# Designing a minibinder against dCMP deaminase

A methionine on a helix of dCMP deaminase sits at the centre of this site, where side chains from two helices of a 67-residue starting minibinder meet. Every structure and outcome here is a model's prediction, and none has been checked by experiment.

Target sequence: MQAPSPTKLTRANSKRNDYISWDEYFMGLACLSAMRSKDPNTQVGACIVNSFNQIVGIGYNGFPRGCSDDVLPWGREGSSELDTKYMYVCHAEMNAILNINTANARGCKLYVSLFPCNNCCKMIIQSGITEVVYLDDKYHDSNMSIAARRMFDMAGVKYTRYQGKRESIVIRMSP

Starting binder: GLSPRSQTILDIIQMFAEAGGEEDMRMVRLILANVRANNRRRHEALRQAMRDSPNPALREAYRIFFE

Folding the sequences together gives this model.
């Protein structure tokens, strides 16, 4: 006597269909990470994912640990370049790449809330990341963004704007 | 030898050091500062690897940032 075939799945014993997509999840994590940034003008977050959908690195823009957020300047303009944030701030992509918790980022995918600048593009390529998903590209026509796209194209790194259907993800932190 | 993770970071440092411009060297400084803040053992390993490197750009970066 053979064992019966498994019962077909019904609505009562099947998975739900309203869960968020992987892209929504990882871009949501990048955006949540950006909320940790103390930069008053620009908050950026980045999330690095391997081919198994495991998070291997995450970061947001800020000063190196041990450099006082209350002493170093956050302004974009000052009497000299030493009085601006640009001499001191580490970008979200740099922080995510430098804190990867595995041997390397080869074949990984980067989710970032703002399209990478040219220097972060160099780091992305050199780390072996092969795909970038970005949310915002507000500096699209800048020389830094043009250079980044040229380098990504030559290196074969795919870059795509986030295509998720949800405009927001709401996370309630109270019962 | 360096761990695979530290070798990847050294390769990134080398890329910027070979380019050698003002912004490239600022990137090296920021990378080294970040590693020092988060992993002092790795920072020391990178320092030694830069000092002893056959690559002249890495040796020059060593002189700039550690001497």
């Amino acid at each position: 006597m053979q064992a019966p075939s498994p019962t077909k799945l019904t609505r009562a014993n099947s998975k739900r269909n309203d869960y968020i997509s992987w892209d929504e999840y990882f871009m949501g994590l990048a955006c949540l990470s950006a909320m940790r940034s103390k930069d008053p003008n620009t908050q950026v977050g980045a999330c690095i994912v391997n081919s198994f959908n495991q998070i291997v690195g995450i970061g947001y823009n800020g000063f190196p640990r041990g450099c006082s957020d209350d002493v170093l300047p956050w302004g974009r303009e000052g009497s000299s370049e030493l009085d601006t944030k640009y001499m001191y701030v580490c970008h979200a992509e740099m922080n995510a790449i430098l804190n990867i918790n595995t041997a390397n980022a080869r074949g990984c995918k980067l989710y970032v809330s703002l399209f990478p600048c040219n220097n972060c593009c160099k780091m992305i390529i050199q780390s072996g990341i092969t795909e970038v998903v970005y949310l915002d590209d507000k500096y699209h026509d800048s020389n830094m963004s043009i250079a980044a796209r040229r380098m990504f194209d030559m290196a074969g790194v795919k870059y795509t704007r986030y295509q998720g259907k949800r405009e927001s993800i709401v996370i309630r932190m109270s019962p | 030898g360096l761990s695979p993770r530290s070798q990847t970071i050294l390769d990134i440092i080398q890329m910027f050091a070979e380019a050698g411009g003002e912004e490239d060297m600022r990137m090296v400084r920021l990378i080294l500062a970040n590693v020092r803040a988060n992993n002092r053992r790795r920072h020391e390993a990178l320092r030694q690897a830069m000092r002893d490197s056959p690559n002249p750009a890495l040796r020059e970066a060593y002189r700039i940032f550690f001497e």

The binder's first helix runs from the target's Ile100–Ala103 loop across Leu98 to that methionine, Met123, and its neighbours Lys122 and Gln126. The second extends from Glu81 and Asn119 over Met94 toward Arg65. Each variant is built on and compared with the reference, meaning the best design so far.

## The Lys122 and Glu81 side

Met15Ala is a poorer predicted binder. The binder's Met15 lies against the target's Lys122 and Gln126, whereas alanine reaches only Gln126. Losing cover over the lysine's hydrocarbon stem probably accounts for the cost, and Met15 stays.

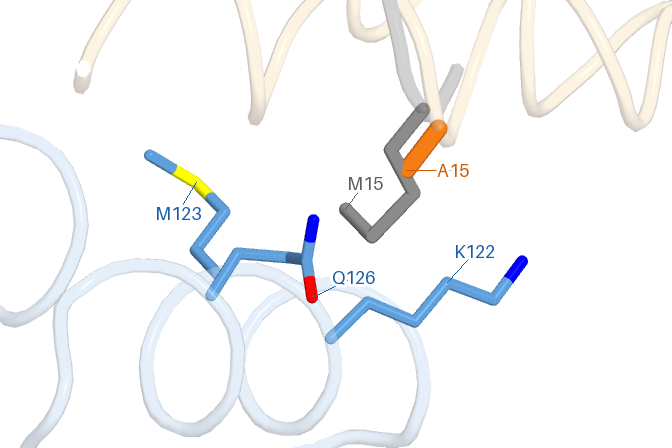
Met15Ala beside the target's Lys122, Met123 and Gln126, with the old side chain gray, the new one orange and target residues blue. These views use one predicted model apiece and draw its polar contacts as dashes; only those that persist from model to model count as bonds in the text.

With Glu22Pro, predicted affinity is about the same. Glu22, in the binder's second helix, sits near the like-charged target residue Glu81. Proline removes that pairing but finds no lasting contact, and the binder's Glu23 loses its hydrogen bond to Asn119. The reference is unchanged.

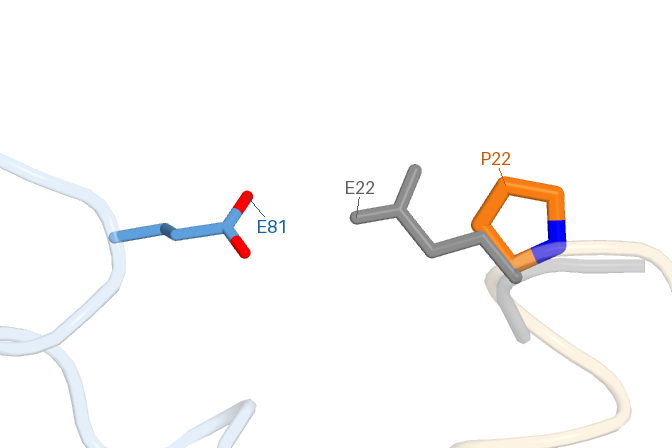
Glu22Pro shown with the target's Glu81.

## The first helix, from Ile97 to Gln126

Arg5His is predicted to bind better. Near the binder's N-terminus, Arg5 rests on the target's Ile100, hydrogen-bonds to the backbone of Ile97 and pairs backbone to backbone with Ala103. Histidine keeps all of this and adds a hydrogen bond to the Leu98 backbone, while the binder's Pro4 settles against Ala103. A compact ring may suit the exposed backbone at the end of this target helix better than a long, flexible chain. His5 joins the reference.

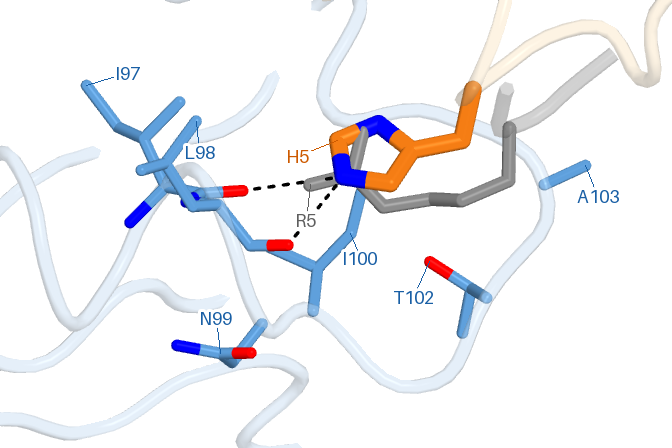
Arg5His against the target segment from Ile97 to Ala103.

Predicted affinity is higher again with Ile12Met. The binder's Ile12 contacts the target's Met123 and Gln126, and methionine extends that reach to Ser127, which the binder's Thr8 no longer touches. The longer, unbranched side chain seems to fit this surface more fully while remaining nonpolar. Met12 is carried forward.

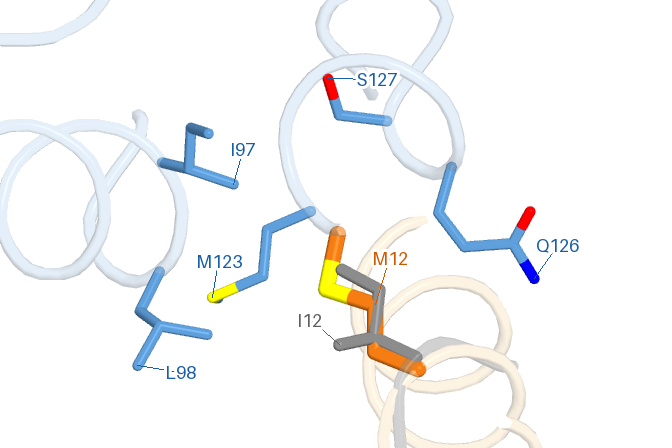
Ile12Met among the target's Ile97, Leu98, Met123, Gln126 and Ser127.

Asp11Asn leaves predicted binding essentially where it was. Acid and amide alike only graze the target's Gln126, so the charge here appears to matter little. Asp11 remains.

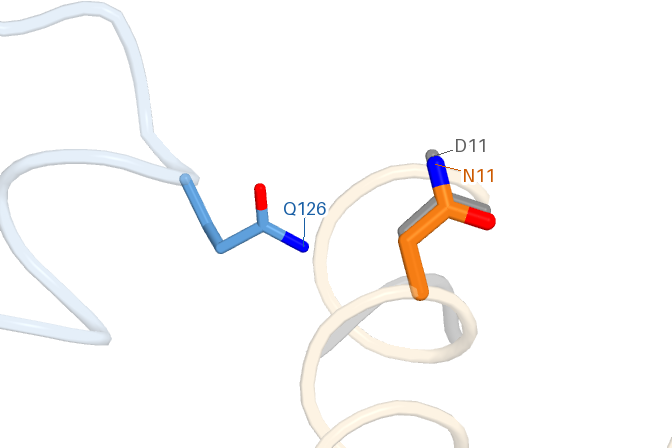
Asp11Asn next to the target's Gln126.

## Along the second helix

Glu22Ala is predicted to bind about as well as the reference, and is not adopted. Like proline, alanine removes the charge near the target's Glu81 without forming a stable contact. Any repulsion between the glutamates therefore looks weak.

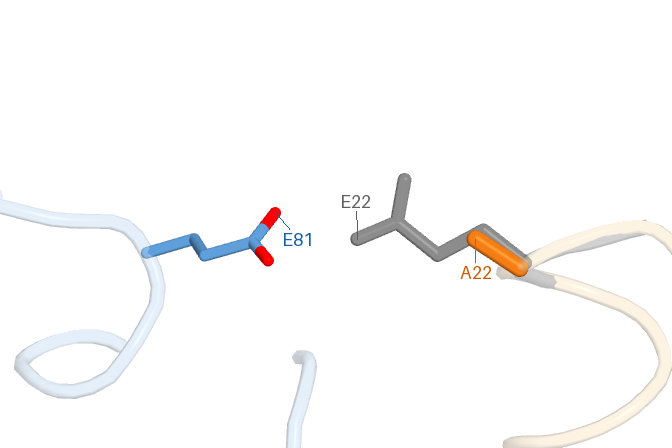
Glu22Ala shown with the target's Glu81.

Asn34Tyr is a far poorer predicted binder. In the reference, the binder's Asn34 hydrogen-bonds to the target's Asn95 and Asn99 and leans on Leu98. Tyrosine keeps the Asn99 bond and the Leu98 contact but merely presses against Asn95.

The changes spread across the binder. His5 loses its bonds to Ile97 and Ala103, and Met27 leaves Met94. New contacts from Thr8 to the Ala103 backbone, Met12 to Ile97 and Ile31 to Met94 do not compensate. The ring is probably too bulky for this polar spot and shifts the binder, so Asn34 stays.

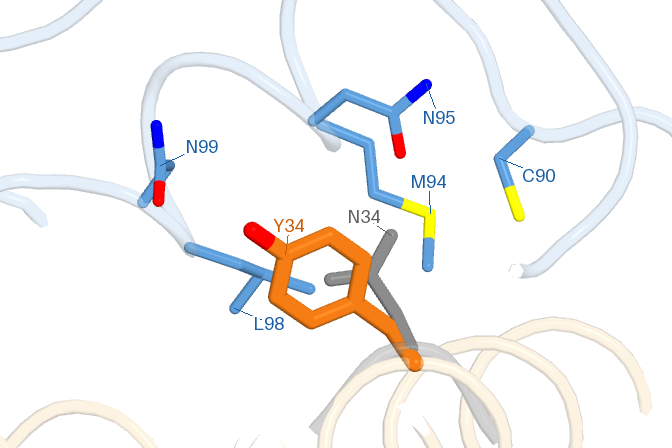
Asn34Tyr among the target's Cys90, Met94, Asn95, Leu98 and Asn99.

For Glu23Met, predicted affinity hardly moves. The binder's Glu23 only brushes the target's Asn119 in this reference, and methionine finds no consistent partner. A salt bridge appears between the binder's Arg26 and Glu81 without evident benefit, and Glu23 is retained.

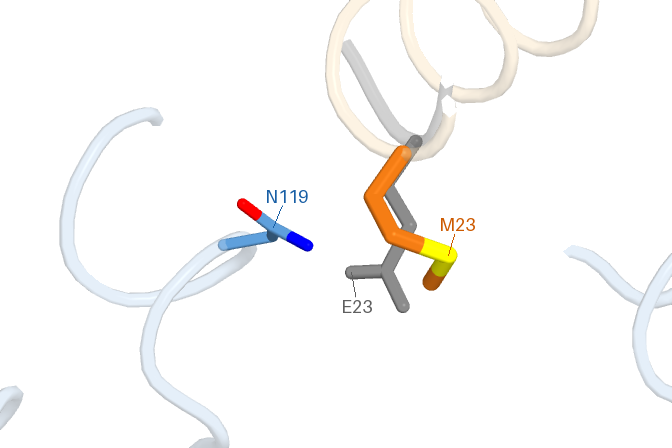
Glu23Met near the target's Asn119.

## The Ala103 loop and the Met87 edge

Pro4Met is neither a better nor a poorer predicted binder. The binder's Pro4 has only a marginal contact with the target's Ala103, and methionine sits on it more firmly. That extra nonpolar contact apparently offers little, and proline stays.

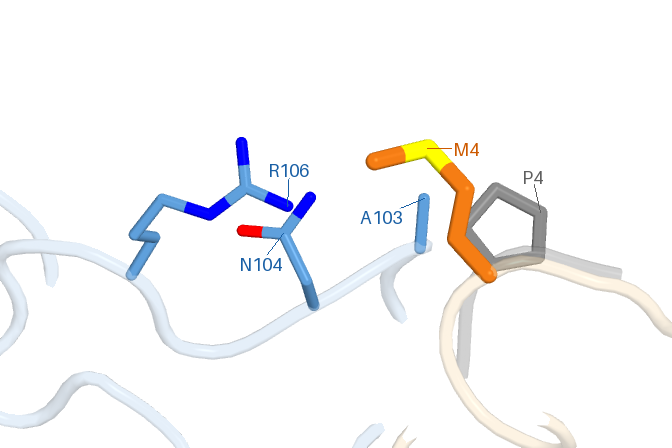
Pro4Met beside the target's Ala103, Asn104 and Arg106.

Arg26Gln also has about the same predicted affinity. Both side chains lie against the target's Met87. Glutamine adds a hydrogen bond to the Tyr86 backbone, while the binder's Leu30 loses touch with Cys90. The positive charge seems dispensable, though the reference keeps Arg26.

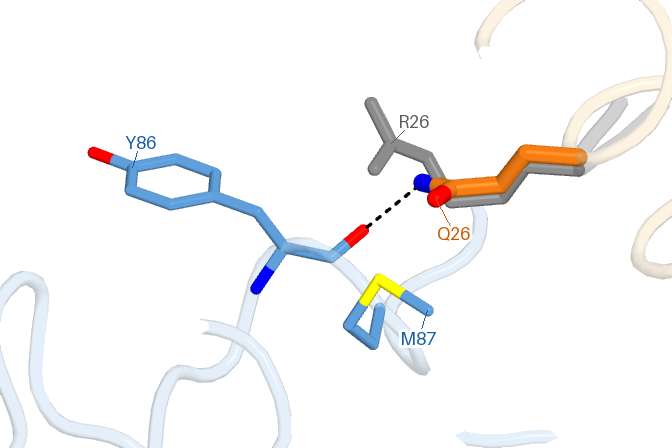
Arg26Gln against the target's Tyr86 and Met87.

His5Arg, which restores the starting residue with Met12 now present, is predicted to bind far worse. Arginine touches the target's Ile100 and Ala103 but makes none of histidine's hydrogen bonds to the Ile97, Leu98 and Ala103 backbone. The binder's Asn34 and Asn38 also lose Asn99, although Met12 gains Ile97 and Ala37 bonds to Arg65 through its backbone. Both comparisons at this position favor histidine, plausibly because it anchors the helix more precisely, and His5 stays.

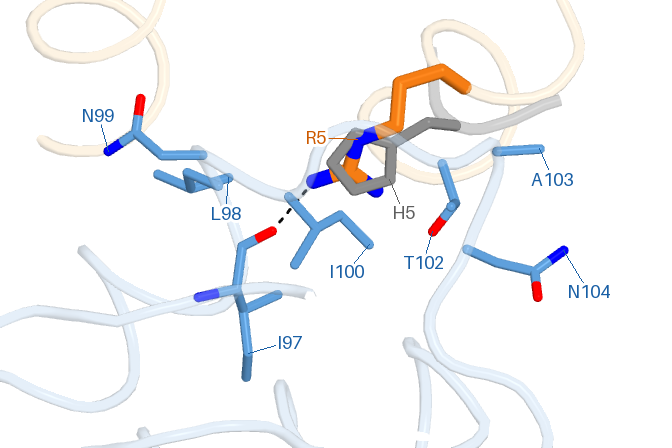
His5Arg against the target segment from Ile97 to Asn104.

Pro4Glu+Ala37Gly+Arg40Pro is a better predicted binder. Where proline scarcely reached Ala103, the binder's Glu4 lies against the target's Asn104, hydrogen-bonds to it and forms a salt bridge with Arg106. Gly37 gives up most of alanine's contact with Arg65. Position 40, in the third helix, has no persistent target contact before or after. The new polar contacts are an appealing explanation, but no variant separates these substitutions. All three enter the reference.

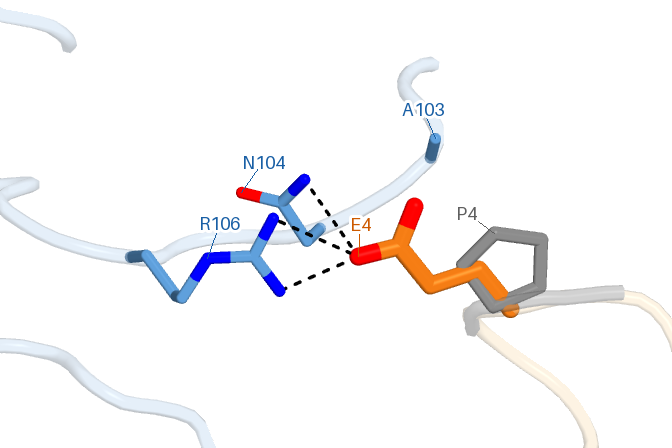
Pro4Glu, one of this variant's substitutions, beside the target's Ala103, Asn104 and Arg106.

## The Met123 patch and the interface rim

With Met12Arg, predicted affinity is far lower. The binder's Met12 covers the target's Met123, Gln126 and Ser127. With arginine the complex cannot be modelled with confidence, so there are no reliable new contacts to compare. A charge is probably hard to accommodate against Met123, where both isoleucine and methionine fit. Met12 remains.

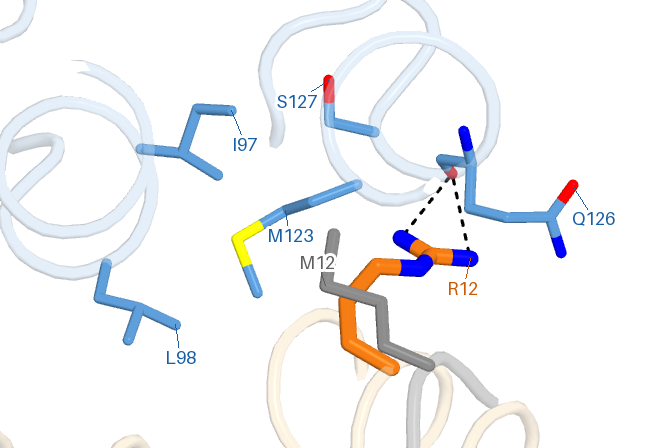
Met12Arg with the target's Ile97, Leu98, Met123, Gln126 and Ser127.

Glu4Leu+Arg26Tyr+Asn38Ala is predicted to bind much worse. The binder's Leu4 touches the target's Ala103 and Asn104 but cannot make glutamate's hydrogen bond or its salt bridge to Arg106. Tyr26 stays on Met87 without the salt bridge that Arg26 makes to Glu81 in this reference. Ala38 all but loses Asn99, while His5 gains packing against Leu98. The combined loss of polar contacts may explain the drop, but no single substitution can be blamed. None is kept.

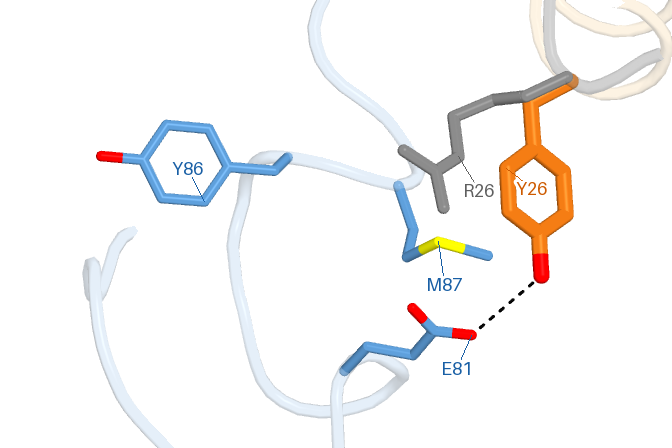
Arg26Tyr, one of this variant's substitutions, near the target's Glu81, Tyr86 and Met87.

Glu22Asp makes no appreciable difference to predicted affinity. The shorter acid no longer sits close to the target's Glu81 and has no regular partner. As with proline and alanine, relieving that pairing brings no gain, and Glu22 stays.

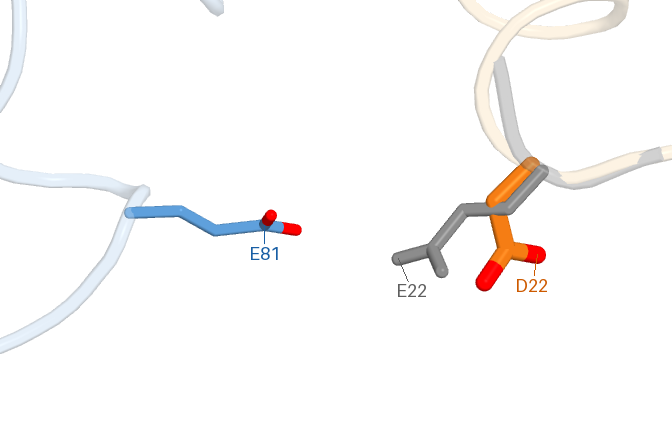
Glu22Asp shown with the target's Glu81.

## What the target wants from a binder

The best design carries Pro4Glu+Arg5His+Ile12Met+Ala37Gly+Arg40Pro. It is a far better predicted binder than the start, and its interface is modelled with confidence.

Final binder: GLSEHSQTILDMIQMFAEAGGEEDMRMVRLILANVRGNNPRRHEALRQAMRDSPNPALREAYRIFFE

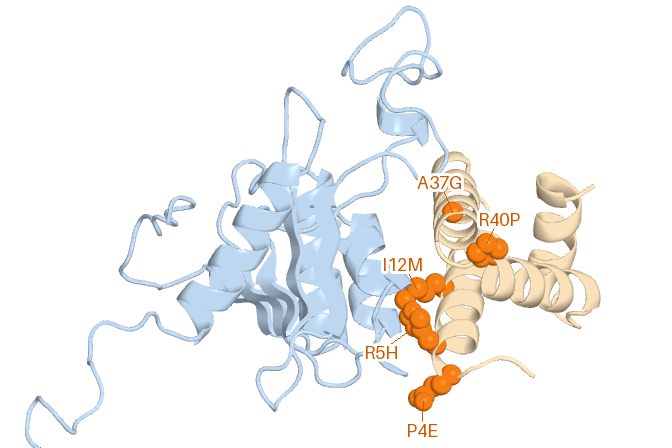
The final complex, with the target pale blue, the binder pale orange and side chains that differ from the start as orange spheres.

The predictions favor a nonpolar centre flanked by well-fitted hydrogen bonds. On the binder, they prefer methionine at position 12 over the target's Met123, Gln126 and Ser127, and a long side chain at 15 that reaches Lys122. Histidine at 5 suits the backbone of Ile97 and Leu98, and a small amide at 34 suits Asn95 and Asn99. Glutamate at 4 complements Asn104 and Arg106, though its support comes only from combined substitutions.

The binder's Ile9, Phe16, Met27, Leu30 and Ile31 complete the nonpolar cover over the target's Met94, Leu98 and Met123, and its Asp24 pairs with Lys122. These positions are never varied, so their importance is inferred from the models alone.

Binder positions 11, 22 and 23 tolerate the substitutions tried without gaining from them, and 26 accepts glutamine. The predictions argue against arginine at 5 or 12, a bulky ring at 34, trimming 15 to alanine, and replacing the polar residues at 4, 26 and 38 together with more hydrophobic ones.